# Fitting a minibinder to shikimate kinase

Let us begin with the surface that the binder covered on shikimate kinase from Actinomycetota. Much of it was helical, with small alanines and greasy leucines set among charged side chains, and neighbouring loops and a strand completed the patch. Across it lay a minibinder of 67 residues. Nothing was measured at the bench: all the structures and binding outcomes here were computed.

The target sequence: MSGHAAVLVTGMSGVGKSTTLCGLAKRGYVTVDTDDGDWIEVVDGEPLWREPLIDALLSQRRDAPLFVQGTVANQWRFYDRFDAVVLLTAPTDVVLDRLRLRTNNPFGKSADERARILADIAEVEPLLRQSATHEIDTTRPLPEVIDVLVGIAETAV

The starting binder: SVEEELSKLAYGPMAEAVMRARRALMSGEEFRRYMEEQYERLKEIVLNLPNYSDEEKEEIIEALKKQ

Predicted complex (target, then binder):
């Protein structure tokens, strides 16, 4: 038995996935952000994991816990390859407020865009929740969110 | 950062795939009822948003009707 977990960190855009993964990396944990680099292929407009690359990643021998971040339509094919699937959530008003206040991307400021974000969360997040083994509210202080993730990895072996 | 997370605004592709599947798996009556229920739920969420004016809430609610 490897004794070292692979943990999927998933959730809707705007809930804190990148911040959380960055915090794990700063503590020295092995992290993979599948939104960066070459993990994604677009098929008929749909961003999907490149399955052979994900398979190779999860087949590697590990000497430490691995935290993988992603939210794509074909991720369900790999849920049984992760020792935990952790859904990050934030209250809807927090997500909308983050989008209204941001300065680096104008999306999410119009009423049409906010409605789209609400509708997309309503469609996708319940499905993510059905498949998740754990859920963490990211309005908690970041160090606490990271501590919970590390605890999950330690107990999932 | 929060700003990095928000730069990933591609909700649409996954939501579109889910909606396409839902439409295919439901009868027309089931789908219409689902969409009506979702609209009412989302409207209630918008009405209870803190720090939004009534005008801002109404604009979002009108936009939800177009979804």
């Amino acid at each position: 038995m490897s004794g070292h977990a692979a943990v999927l960190v998933t959730g809707m855009s705007g809930v804190g996935k990148s911040t959380t993964l960055c915090g794990l990396a700063k503590r020295g944990y092995v992290t993979v952000d599948t939104d960066d680099g070459d993990w994604i292929e677009v098929v008929d407009g749909e961003p999907l994991w490149r399955e052979p690359l994900i398979d190779a990643l999860l087949s590697q021998r590990r000497d430490a816990p691995l935290f993988v971040q992603g939210t794509v339509a074909n991720q369900w094919r790999f849920y049984d390859r992760f020792d935990a699937v952790v859904l990050l959530t934030a209250p809807t008003d927090v997500v909308l407020d983050r989008l209204r206040l941001r300065t680096n991307n104008p999306f999410g400021k119009s009423a049409d865009e906010r409605a789209r974000i609400l509708a997309d969360i309503a469609e996708v997040e319940p499905l993510l929740r059905q498949s998740a083994t754990h859920e963490i509210d990211t309005t908690r202080p970041l160090p606490e969110v990271i501590d919970v993730l590390v605890g999950i990895a330690e107990t999932a072996v | 950062s929060v700003e990095e997370e928000l730069s990933k605004l591609a909700y649409g592709p996954m939501a579109e795939a889910v909606m396409r599947a839902r439409r295919a798996l439901m009868s027309g009556e089931e789908f219409r009822r689902y969409m009506e229920e979702q609209y009412e739920r989302l409207k209630e969420i918008v009405l209870n948003l803190p720090n939004y004016s009534d005008e801002e809430k109404e604009e979002i609610i009108e936009a939800l009707k177009k979804q």

A script chose the substitutions and applied them to the best design so far, which we will call the current lead.

## 1. Tyr34Asn

Tyr34Asn, in the binder's third helix, gave a poorer predicted binder than the starting design. The tyrosine had rested against target Glu123 and hydrogen-bonded to it, whereas asparagine made no lasting contact, probably because it was too short. New contacts elsewhere did not make up the difference, and Tyr34 stayed.

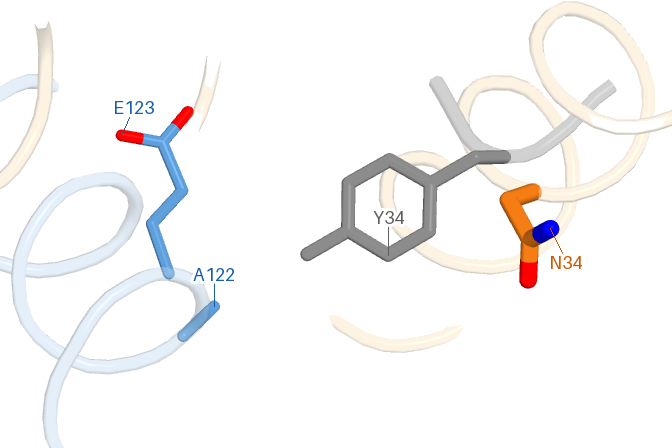
Tyr34Asn beside target Ala122 and Glu123, with the old side chain in gray, the new one in orange and target residues in blue. In every panel, a dashed line is a polar contact in that particular model; the text follows the consensus of the predictions, so the two can differ.

## 2. Arg41Pro

With Arg41Pro, in the same helix, the design became a far poorer predicted binder and was dropped. The arginine had no stable hold on the target, yet the variant could not be placed with confidence. Proline lacks the backbone hydrogen that a helix needs, so the damage was probably to the binder's own fold.

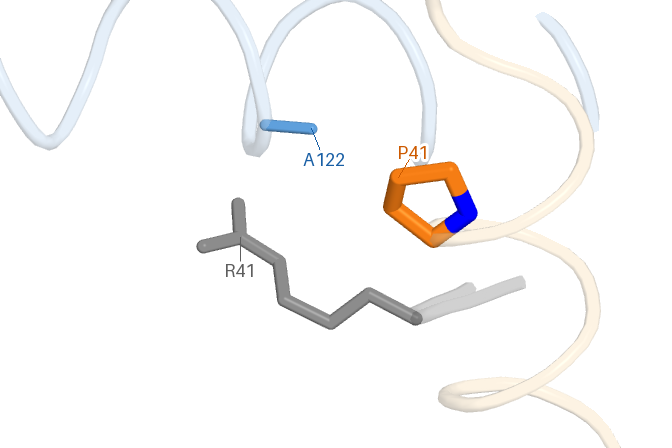
Arg41Pro, with target Ala122.

## 3. Ala10Phe/Pro13Thr

Ala10Phe/Pro13Thr, in the loop after the first helix, produced a better predicted binder and became the current lead. Phenylalanine reached target Pro47, where alanine had made no steady contact, while threonine kept the old proline's packing against target Glu46 and Pro47. An aromatic ring against a proline is a favourable pairing and may explain the gain, although neither substitution was tried alone.

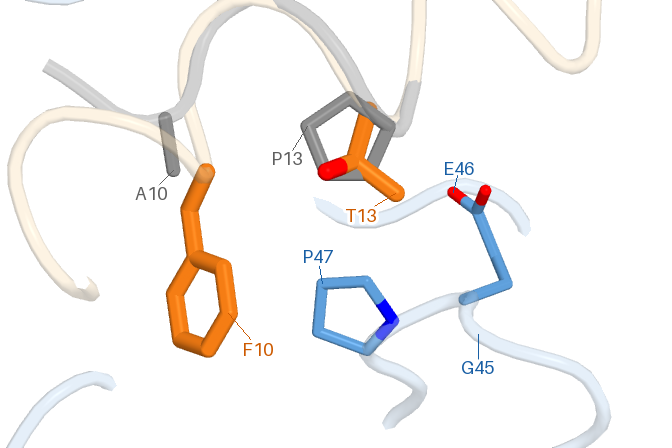
Ala10Phe/Pro13Thr near target Gly45, Glu46 and Pro47.

## 4. Arg22Lys/Leu49Gln/Leu64Lys

Next came Arg22Lys/Leu49Gln/Leu64Lys, a far poorer predicted binder than the current lead. On the binder, Arg22 in the second helix had formed a salt bridge with target Glu123, Leu49 in a loop had touched target Asp93 and Leu96, and Leu64 in the fourth helix had covered target Ala115. The variant had no reliable placement and was discarded. Making both leucines polar plausibly cost hydrophobic packing, but the blame could not be divided.

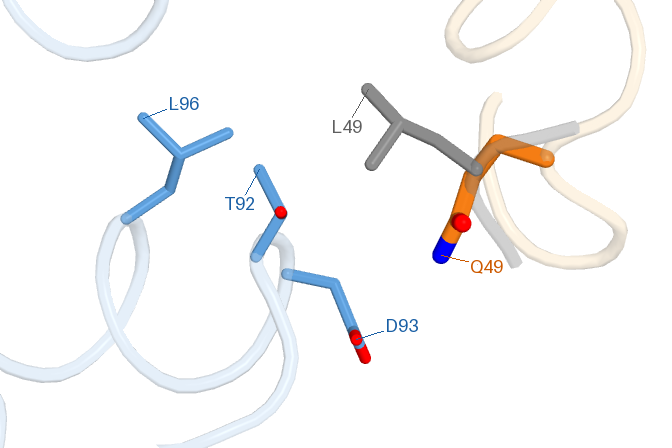
Leu49Gln, with the variant laid onto the earlier pose, near target Thr92, Asp93 and Leu96.

## 5. Tyr34Gln

Tyr34Gln, back in the third helix, made a poorer predicted binder, so the current lead stood. Glutamine is longer than asparagine, but it too lost the hydrogen bond and packing with target Glu123, while some contacts elsewhere rearranged. Together, the two amides suggested that a hydrogen-bond donor was not enough here without tyrosine's reach and rigid ring.

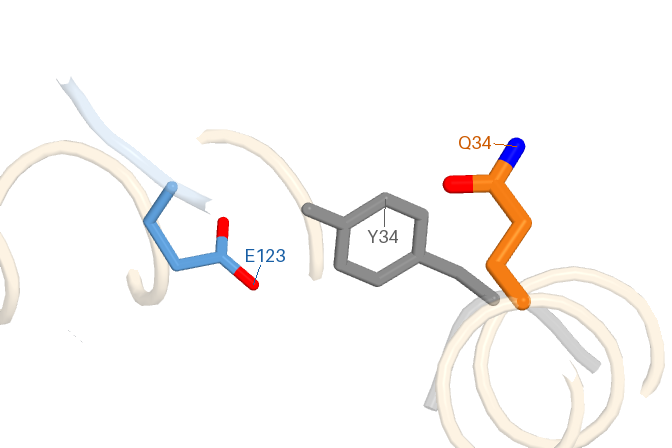
Tyr34Gln, with target Glu123.

## 6. Tyr11Trp

The loop substitution Tyr11Trp left a predicted binder of about the same quality, and it was not kept. Tyrosine had lain against target Ser13, Leu99, Ile117 and Asp120, while tryptophan found no steady partner. The contacts did not explain why that loss cost so little.

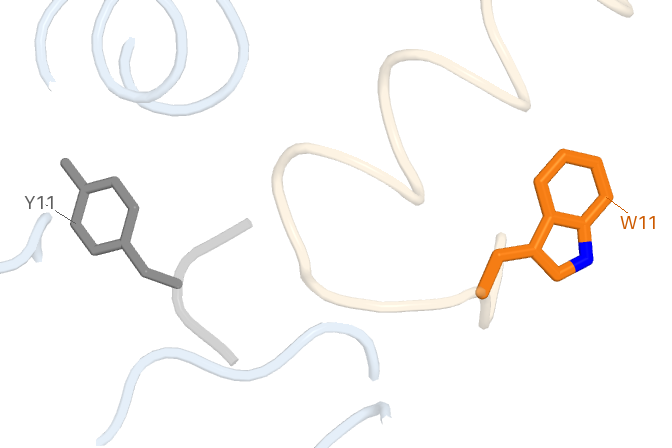
Tyr11Trp, with the old binder laid onto the new pose and no target residue close enough to draw.

## 7. Gln67Met

At the binder's C-terminus, Gln67Met yielded a better predicted binder and was carried forward. Glutamine had only grazed target Asp112, Ala115, Arg116 and Ala119, and methionine settled onto the latter three. Its flexible, nonpolar chain probably suited the alanine methyls and the arginine's hydrocarbon stem. The binder also shifted, giving up its Tyr11 contact with target Leu99 and its Glu16 salt bridge to target Arg116.

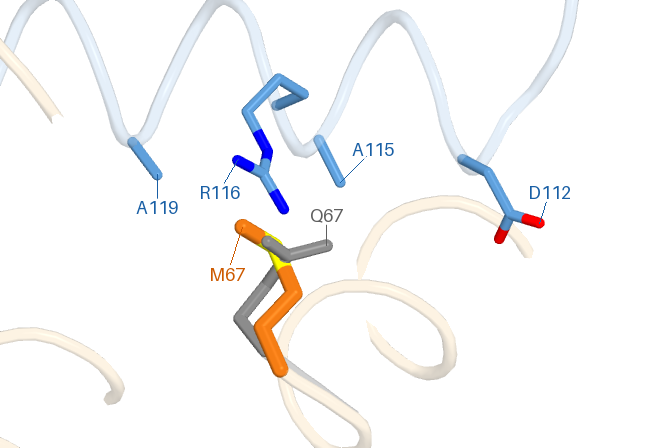
Gln67Met among target Asp112, Ala115, Arg116 and Ala119.

## 8. Ser7Ala/Leu9His/Met14Ser

Ser7Ala/Leu9His/Met14Ser was a better predicted binder and took over as the current lead. In the first helix, where the old residues had hardly met the target, Ala7 now packed against target Gln130 and His9 made a backbone hydrogen bond with target Trp76.

In the loop, Met14 had covered target Val72, Ala73 and Val124, whereas serine only skimmed the surface. Meanwhile, binder Phe10 gained target Val72, Gln75 and Trp76, although some contacts elsewhere disappeared. Removing the methionine may have made room for the ring, but no design separated the three substitutions.

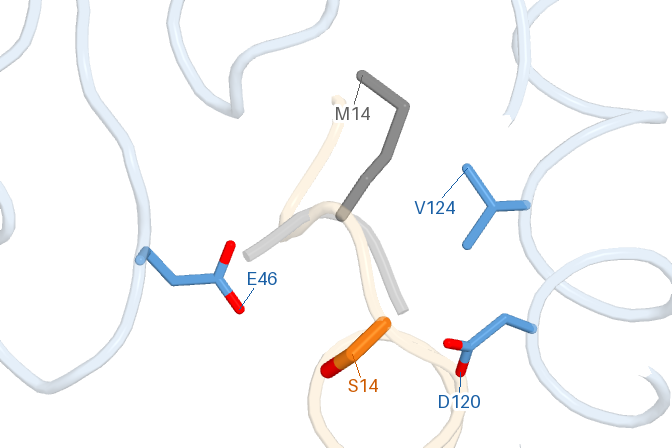
Met14Ser, with the old binder laid onto the new pose, near target Glu46, Asp120 and Val124.

## 9. Thr13Ser/Ser14Lys/Leu42Phe

Combining Thr13Ser/Ser14Lys/Leu42Phe gave a far poorer predicted binder, which was set aside. By now, binder Thr13 hydrogen-bonded to target Glu46 and nestled against target Thr71 and Val72. Serine lost that hold, though Lys14 picked up Glu46. In the third helix, Leu42 had touched target Leu118 and Ala122, and phenylalanine added target Thr92 and Ile121.

The binder moved, and its His9 lost the bond to target Trp76. Either a loosened loop or the added bulk could have been responsible.

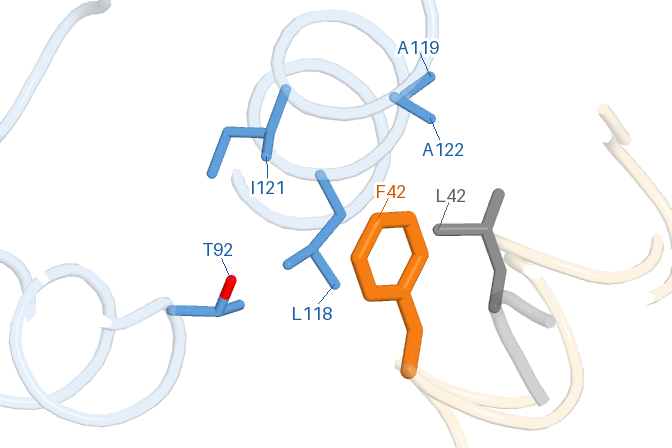
Leu42Phe among target Thr92, Leu118, Ala119, Ile121 and Ala122.

## 10. Glu59Asp/Leu64Met

Glu59Asp/Leu64Met, in the fourth helix, was neither a better nor a poorer predicted binder, and the current lead remained. Either acid merely brushed target Ala111, and methionine covered target Ala115 as leucine had. Both exchanges apparently preserved the chemistry that mattered.

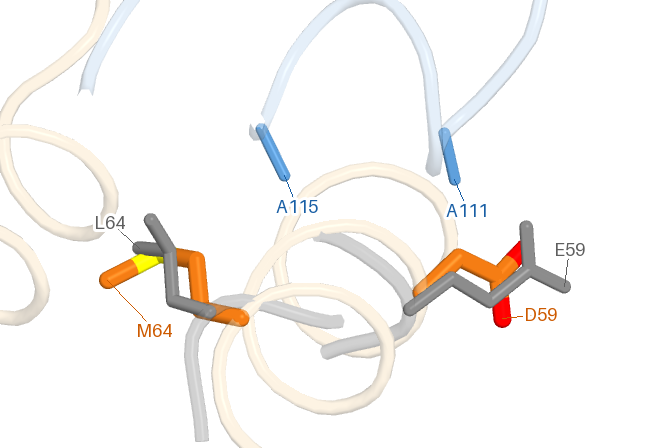
Glu59Asp/Leu64Met near target Ala111 and Ala115.

## 11. Glu4Asp

After Glu4Asp, in the first helix, the design was much the same as a predicted binder, and it was not adopted. Aspartate hydrogen-bonded to target Gln130, which glutamate had scarcely reached. An exposed hydrogen bond competes with water, which may be why this one bought nothing.

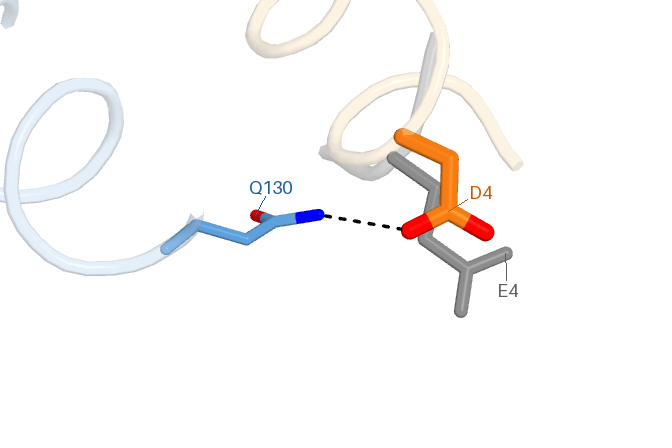
Glu4Asp beside target Gln130.

## 12. Leu42Tyr/Ala63Gly/Leu64Phe

Leu42Tyr/Ala63Gly/Leu64Phe turned out a far poorer predicted binder and went no further. Tyr42 kept target Ala122, traded Leu118 for Ala119 and hydrogen-bonded to Glu123. Binder position 63 stayed on the fringe, while Phe64 touched target Leu118 as well as Ala115. Again, binder His9 lost its bond to target Trp76. The larger rings may have disturbed the fit, or glycine may have weakened the fourth helix.

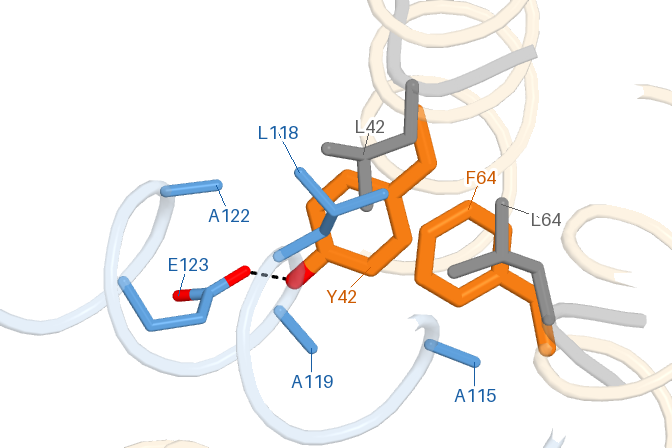
Leu42Tyr/Leu64Phe with target Ala115, Leu118, Ala119, Ala122 and Glu123.

## 13. Leu42Ser

On its own, Leu42Ser gave a comparable predicted binder, so the leucine stayed. Serine let go of target Leu118 and Ala122, while binder Ile45 picked up target Thr92. Leucine's packing therefore seemed dispensable, and any harm from the earlier rings at this position was more likely a matter of crowding.

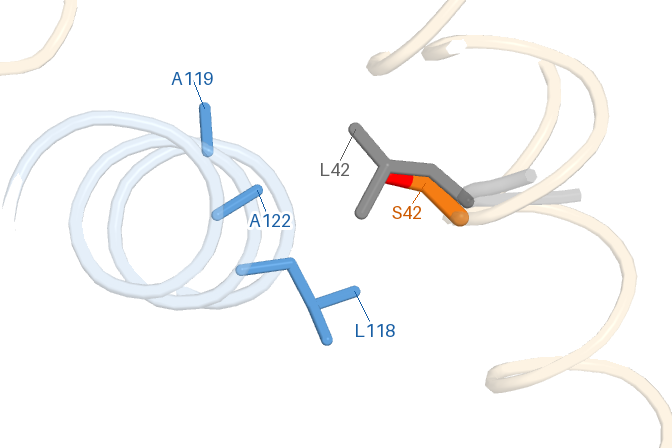
Leu42Ser near target Leu118, Ala119 and Ala122.

## 14. Thr13Asn/Leu64Phe

The pair Thr13Asn/Leu64Phe made a far poorer predicted binder and was rejected. Asparagine lost threonine's hydrogen bonds to target Glu46 and its packing against Thr71 and Val72, while Phe64 again added target Leu118. Threonine's combination of hydroxyl and methyl may have suited that partly polar patch. However, Phe64 had also appeared in another large setback, so both remained suspects.

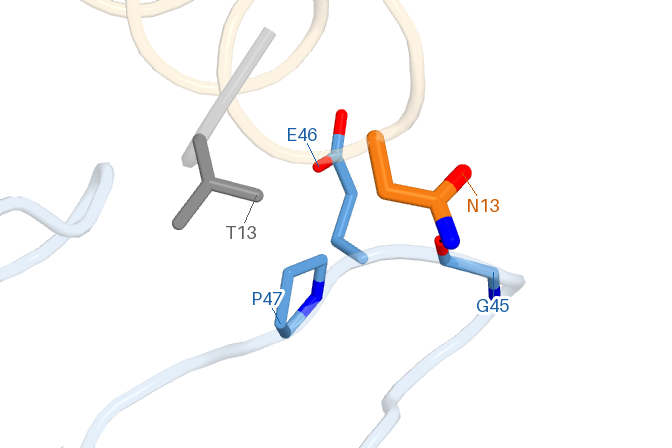
Thr13Asn, with the old binder laid onto the new pose, near target Gly45, Glu46 and Pro47.

## 15. Glu4Arg/Leu64Ile

As a predicted binder, Glu4Arg/Leu64Ile was about level with the current lead and did not replace it. Arginine, like glutamate, made only glancing contact with target Gln130, so charge seemed to matter little there. Isoleucine, nonpolar and the same size as leucine, kept the packing against target Ala115.

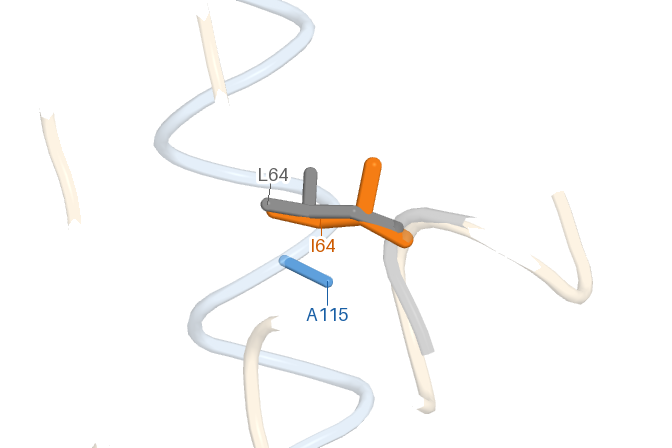
Leu64Ile beside target Ala115.

## 16. Glu59Leu/Met67Tyr

Glu59Leu/Met67Tyr resulted in a similar predicted binder and was not retained. Where glutamate had brushed target Ala111, Leu59 met target Phe107, as did binder Tyr52, Glu56 and Ile60. Tyr67 covered target Ala115, Arg116 and Ala119 just as methionine had. The contacts left it unclear why the extra packing brought no gain.

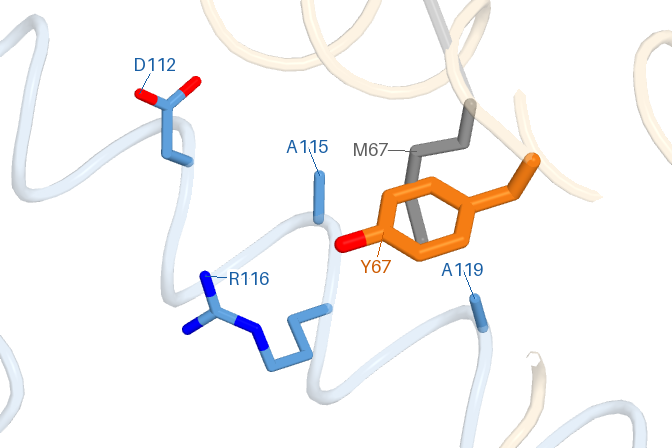
Met67Tyr among target Asp112, Ala115, Arg116 and Ala119.

## What this target wanted

The best design overall was design 8, a far better predicted binder than the start, with a confidently modelled interface. It carried Ser7Ala/Leu9His/Ala10Phe/Pro13Thr/Met14Ser/Gln67Met.

Its sequence: SVEEELAKHFYGTSAEAVMRARRALMSGEEFRRYMEEQYERLKEIVLNLPNYSDEEKEEIIEALKKM

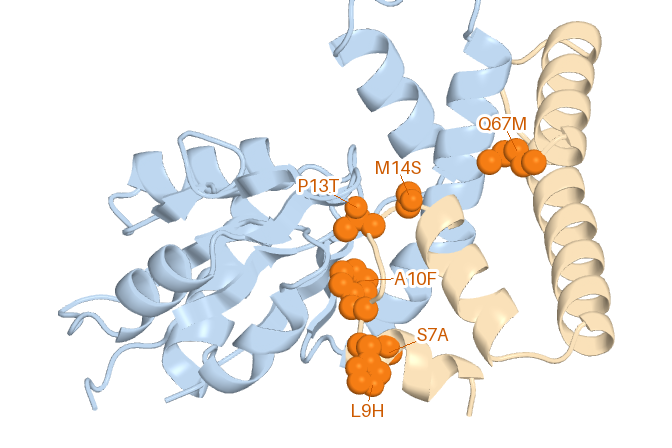
The whole final complex, with the target in pale blue, the binder in pale orange and side chains that differ from the start as orange spheres.

So what should we take away? The clearest lessons came from single substitutions. The predictions favoured tyrosine at binder position 34, reaching target Glu123 alongside the binder's Arg22 and Gln38. They also favoured a sizeable, largely nonpolar side chain at 67, over target Ala115, Arg116 and Ala119.

With less certainty, because the changes came in groups, they favoured an aromatic ring at binder position 10, which ended up among target Val72, Trp76, Val124 and Leu127, together with a small residue at 14. Threonine at 13 held target Glu46, and alanine at 7 and histidine at 9 tied down the first helix. Leucine, isoleucine or methionine all served at 64, while positions 4 and 59 were forgiving.

The predictions argued against proline within the third helix and amides at 34. They also cast doubt, though only in combinations, on aromatic rings at 42 or 64, glycine at 63, polar replacements for the leucines at 49 and 64, and giving up the threonine at 13.